Side-chain swaps in a minibinder against ribosome-binding factor A

A strand methionine, touched by both helices of the starting minibinder that face it, marks this site on ribosome-binding factor A from Clostridia. Beside it lies a phenylalanine, and the site continues along the target's C-terminal helix.

Target: MPNYRGGRINEEFKREISNIIQNEIKDPRLTAMISVTDVKVTKDLKYAKVYVSIFSTKEEEKKDNFTALKSASGFIRKILGQRINVRHNPEILFELDDSINYAMHIDELIQKVKDK

Starting binder, 94 residues: QPPSRVSEEAFQFALEMFLFLIDRAEILIETVRDWRRDGRDPSFAEELLRPVLRLAQKVLVLRRTNAQADNPEQVRNVREMERLLREVRAEAAQ

Modelled complex:
Amino acid sequence: MPNYRGGRINEEFKREISNIIQNEIKDPRLTAMISVTDVKVTKDLKYAKVYVSIFSTKEEEKKDNFTALKSASGFIRKILGQRINVRHNPEILFELDDSINYAMHIDELIQKVKDK
Amino acid sequence: QPPSRVSEEAFQFALEMFLFLIDRAEILIETVRDWRRDGRDPSFAEELLRPVLRLAQKVLVLRRTNAQADNPEQVRNVREMERLLREVRAEAAQ
């Protein structure tokens, strides 16, 4: 019987990584609102791609927060190994979800709608 | 209990961003209705409305994820944001 755990593993990792980011990382550069928007674990369990939204009024704060998350990859991996029972503990790769930046252009787009 | 790593200013700004997005969604919903009434093709406004609502949802999730359970104002604000987005979505479906 094929194992359909791929989506379940993604959600389990998403839940645990979100918890670690909110509660376990003590880096003072983590000052912004952060949420994990998606996790995609490769089938061979070598990598977990972790998509994050970082919300800040300051671009340099956003960059510092992302750098802090990337520097915490090994720590997050270690904690995950203690919490999730998997055959192989994947390497954590962070990706930015920049979709919130779209808000900066909304008034321009609405003006184009009204001009049509 | 350690203090929140996210400032109240950040929470307030995220709320303001959410309310901005809701307001723009309402403008687009009204534009779609006006154009349909006037016999104009509303698809450009309809196509913009979807990502605006999707973005409002993302800001809501961001606020909910970072809200502290022992801060009743933050919890109440998330509940109000959930209600507002639900209402705008229902309005958009009409």

All structures and binding effects here are computed estimates that experiments would have to confirm. Each round alters the parent sequence, meaning the best design so far, and is compared with it.

Q: Leu62, in the binder's second helix, rests against target Met33, Ile34, Ser35 and Phe55. How would you characterise the binding outcome of L62G?

A: Impaired binding is predicted, so Leu62 stays. The variant has no reliably modelled pose. Glycine probably leaves a hydrophobic gap and may loosen the helix.

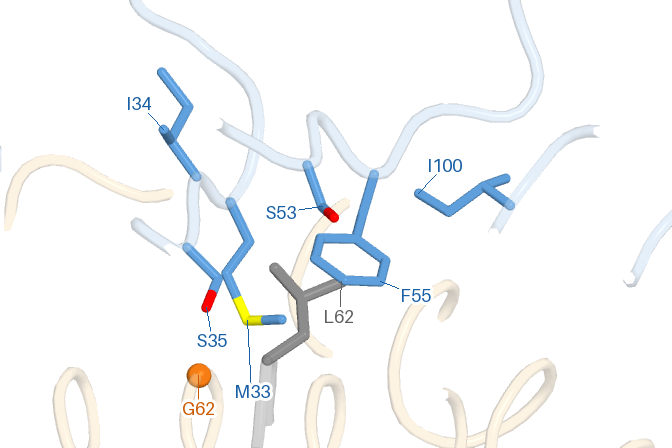
L62G, with the old side chain gray, the new residue orange, and target residues including Met33 and Phe55 blue. Throughout, dashed lines are the polar contacts of just the one model drawn; the text counts only contacts that most of the models share.

Q: Binder Arg63, also in the second helix, leans on target Met33. Tighter or looser binding after R63Y?

A: Tighter, by prediction, and the swap is kept. Tyrosine only grazes Met33 in this model, so the contacts do not explain the gain.

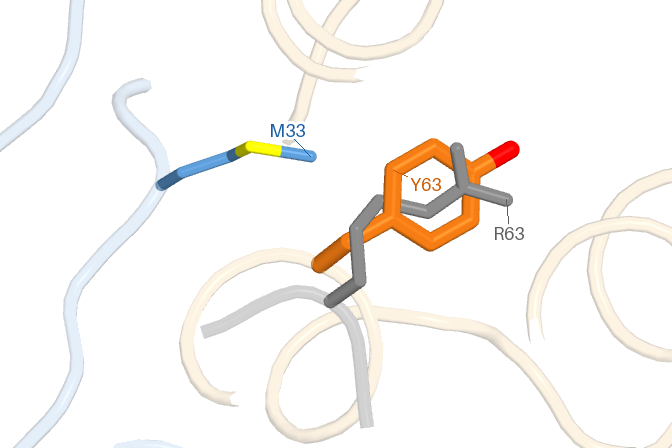
R63Y beside target Met33.

Q: Ala10, in the binder's first helix, scarcely reaches target Met33 and Phe55. Is A10N predicted to improve on the parent sequence?

A: Yes, an improvement, and it carries forward. Asparagine contacts target Met33 and Ser56 and hydrogen-bonds to Glu61 and the Thr57 backbone. Reaching farther than alanine may matter more than those particular bonds.

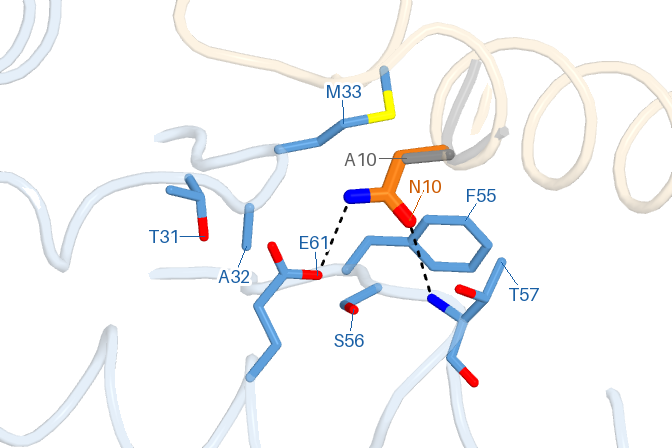
A10N with target Met33, Ser56, Thr57 and Glu61.

Q: Binder Leu62 covers the target's strands at Met33, Ile34, Ser35 and Phe55. Is L62Y harmful or helpful?

A: Very harmful, the prediction says, and leucine remains. No dependable pose emerges. The rigid, polar-tipped ring probably cannot fit where leucine does.

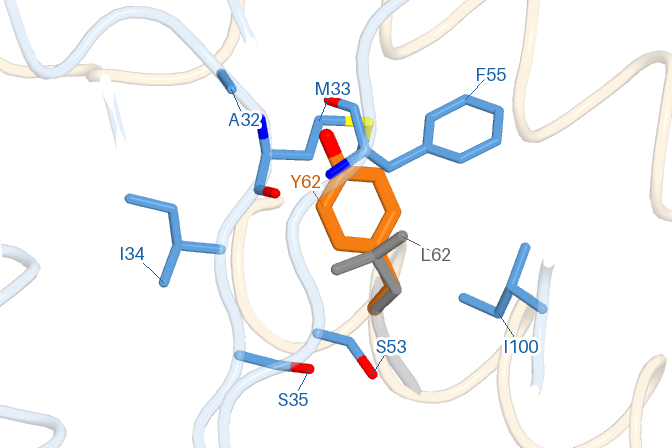
L62Y laid onto the parent's pose, near target Met33, Ser35 and Phe55.

Q: Phe13, in the binder's first helix, lies against target Phe55 and Thr57. How would you characterise binding after F13A?

A: Improved, as computed, and Ala13 joins the parent sequence. It touches only Phe55, and distant binder contacts with target Lys116 disappear. The ring may have crowded this spot, though the contacts alone do not account for the gain.

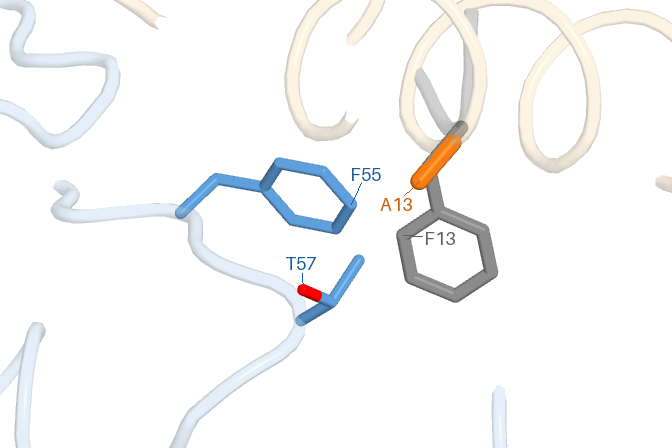
F13A beside target Phe55 and Thr57.

Q: Arg5, in a binder loop, touches target Leu30 and hydrogen-bonds to Gln22 and the backbones of Leu30 and Ala32. Tighter or looser after R5M?

A: Neither, really, in the prediction, so Arg5 stays. Methionine trades those bonds for contact with target Pro28 and Thr31, which may compensate.

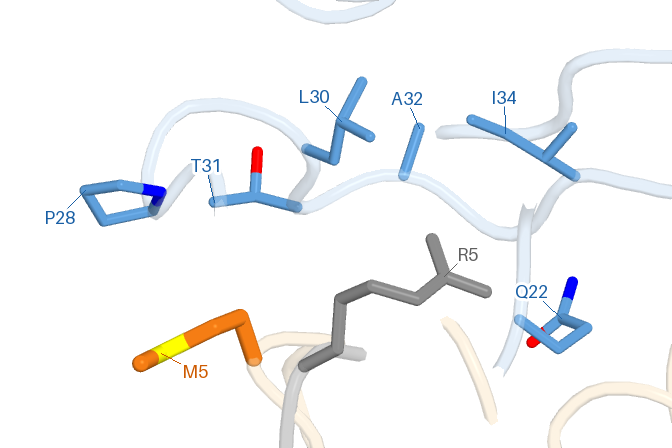
R5M among target Gln22, Pro28, Leu30 and Thr31.

Q: Met17, in the binder's first helix, meets target Phe55 and Ile100. Is M17W expected to improve on the parent sequence?

A: No, a step backward, and it is dropped. Tryptophan touches target Phe55 and Ala103, while other binder contacts shift, with losses at target Thr57, Tyr102 and Ile106 and gains at Ile25 and Val113. Its bulk may nudge the helices out of place.

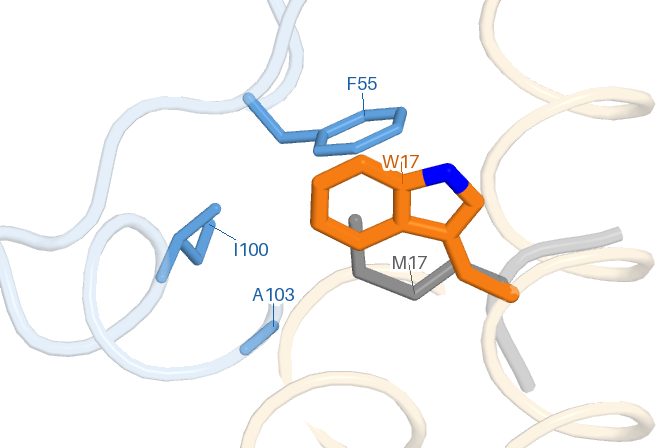
M17W with target Phe55, Ile100 and Ala103.

Q: Trp35, in the binder's first helix, touches target Val113 and Lys116, while Phe44, in its second, touches Val113. Is W35F together with F44A harmful or helpful?

A: Helpful, going by the prediction, and both are kept. Phe35 just brushes target Val113 and Lys114, and Ala44 still meets Val113. Less bulk may let the end of the target helix settle better, but neither swap can be credited alone.

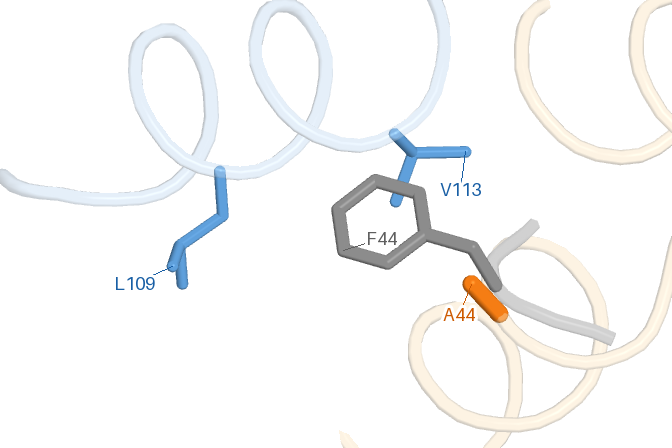
F44A near target Leu109 and Val113.

Q: Thr31, in the binder's first helix, skims target Val113 and Lys114. How would you characterise the outcome of T31I?

A: Predicted binding is essentially unchanged, and Thr31 stays. Isoleucine makes fuller contact with Lys114, but this peripheral spot probably offers little hydrophobic burial.

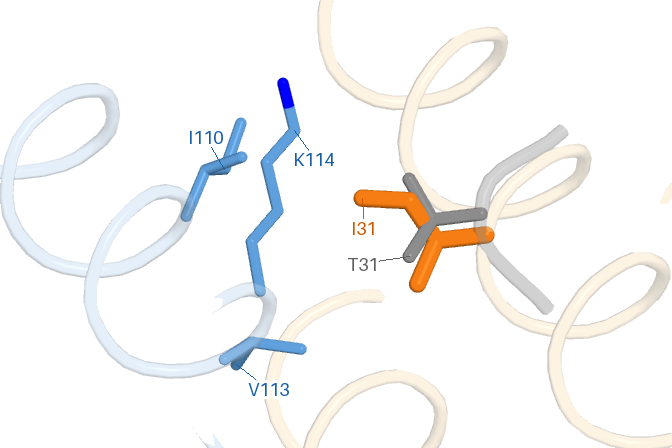
T31I near target Ile110, Val113 and Lys114.

Q: Binder Met17 now contacts target Phe55, Ile100 and Ala103. Tighter or looser after M17T?

A: Neither, as modelled, so methionine remains. Threonine hardly reaches Phe55 and Ala103, while binder Val59 picks up Ile100. The position seems to tolerate lost bulk better than added bulk.

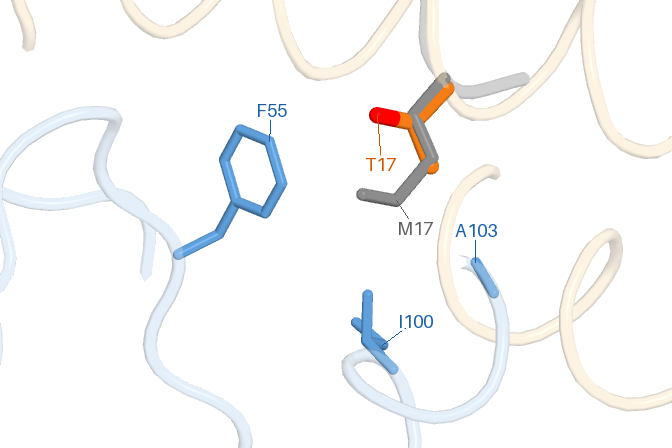
M17T with target Phe55, Ile100 and Ala103.

Q: Binder Asn10 touches target Met33 and Ser56 and hydrogen-bonds to Glu61 and the Thr57 backbone. Is N10D predicted to be an improvement?

A: No, roughly equal, and Asn10 stays. Aspartate keeps the packing and backbone bond and adds a bond to the Thr57 side chain, but puts negative charge near Glu61. These effects may cancel.

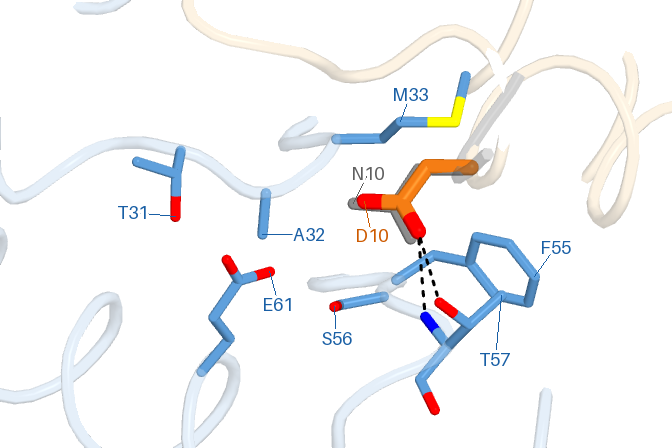
N10D with target Ser56, Thr57 and Glu61.

Q: Ala14, in the binder's first helix, sits against target Met33 and Phe55. Is A14Y harmful or helpful?

A: Very harmful, by prediction, so alanine stays. Tyrosine touches both and also target Ile100, but binder Glu9, Asn10 and Leu62 lose their packing with target Thr57, Met33 and Phe55, respectively. The ring probably wedges the surfaces apart.

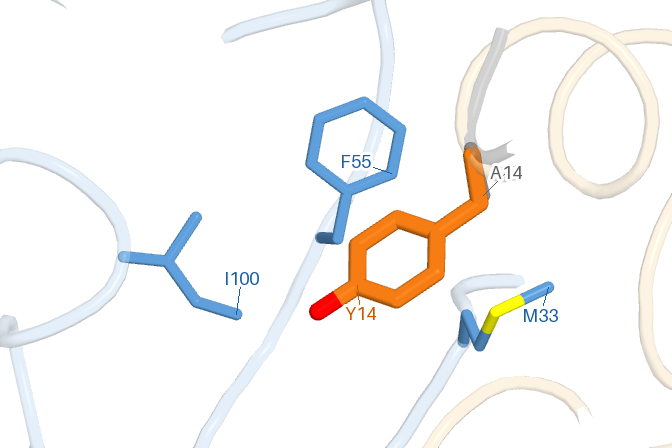
A14Y with target Met33, Phe55 and Ile100.

Q: Binder Asn10 lies against target Met33 and Ser56, bonding to Thr57 and Glu61. How would you characterise binding after N10L?

A: About unchanged, as computed, and the swap is not kept. Leucine rests on target Ala32 and Ser56 without hydrogen bonds, suggesting that filling this space counts for more than polarity.

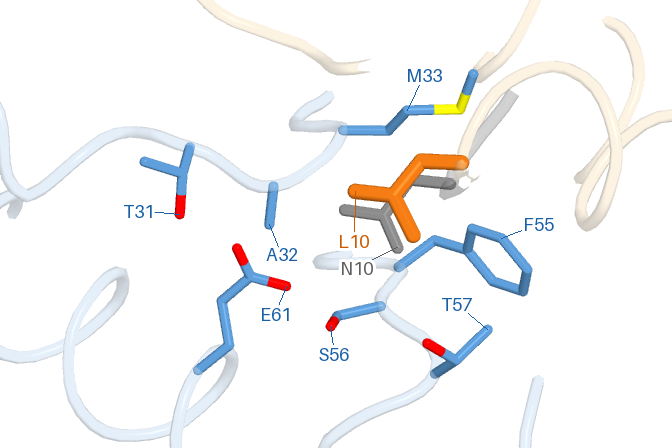
N10L with target Ala32, Ser56 and Thr57.

Q: Leu48, in the binder's second helix, contacts target Leu109 and Ile110. Tighter or looser after L48V?

A: Neither is predicted, so Leu48 remains. Valine holds Leu109 but loses Ile110, so a smaller hydrophobic group seems sufficient.

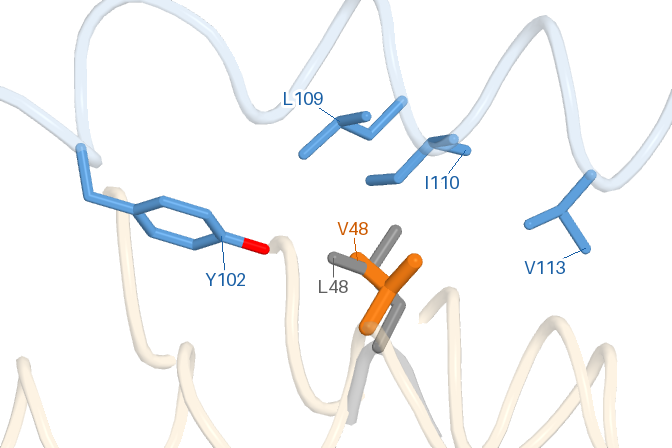
L48V beside target Leu109 and Ile110.

Q: Binder Tyr63 now rests on target Met33. Is Y63F expected to improve on the parent sequence?

A: No, roughly equal, and tyrosine stays. Phenylalanine also meets Met33, so the hydroxyl appears dispensable. Either ring could supply the aromatic surface that methionine often favors.

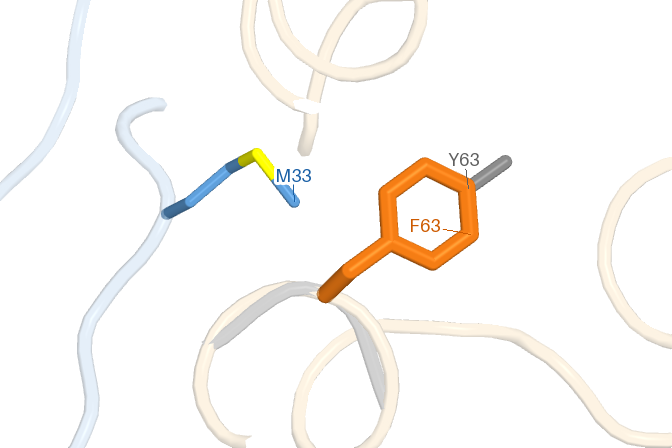
Y63F beside target Met33.

Q: Binder Ala14 presents its methyl group to target Met33 and Phe55. Is A14K harmful or helpful?

A: Severely harmful, in the prediction, and it is dropped. No pose can be assigned with confidence. Lysine probably brings too much length, and an unpaired charge, into a tight hydrophobic space.

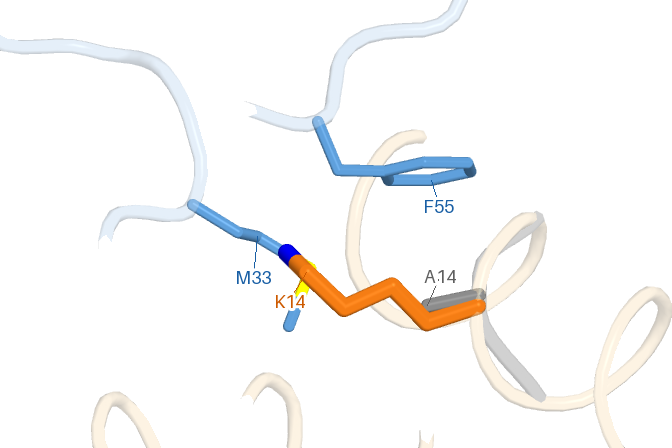
A14K laid onto the parent's pose, with target Met33 and Phe55.

The best design overall carries A10N, F13A, W35F, F44A and R63Y. It is predicted to bind far better than the start, with a confidently modelled interface.

Final binder: QPPSRVSEENFQAALEMFLFLIDRAEILIETVRDFRRDGRDPSAAEELLRPVLRLAQKVLVLYRTNAQADNPEQVRNVREMERLLREVRAEAAQ

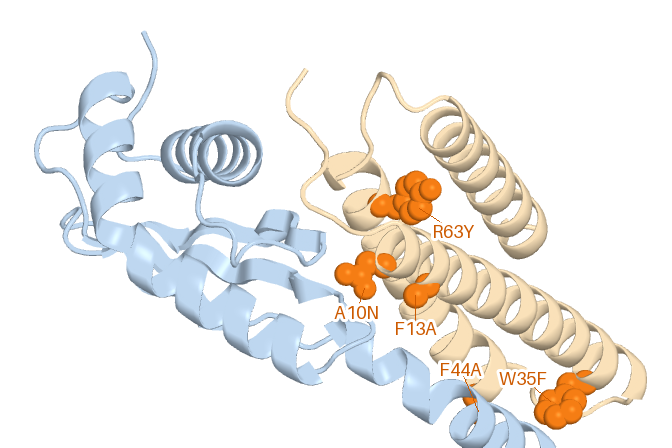
The final complex, with the target pale blue, the binder pale orange and side chains that differ from the start as orange spheres.

The predictions favor a close hydrophobic fit around target Met33 and Phe55: a small alanine at binder position 14, leucine at 62 and an aromatic ring at 63. They prefer alanine to phenylalanine at 13, while at 10 asparagine beats alanine, and aspartate or leucine serves about as well.

Along the target helix, the favored design sets binder Leu28, Leu48, Val52 and Leu55 against a hydrophobic stripe of Tyr102, Ile106, Leu109 and Ile110, with the smaller pair of side chains at binder positions 35 and 44. Binder Arg24 and Lys58 form salt bridges to target Asp107 and Asp97, though no round tests them. Binder positions 5, 31 and 48 tolerate the swaps tried.

The predictions argue against glycine at binder position 62, tryptophan at 17 and, most strongly, tyrosine at 14 or 62 and lysine at 14.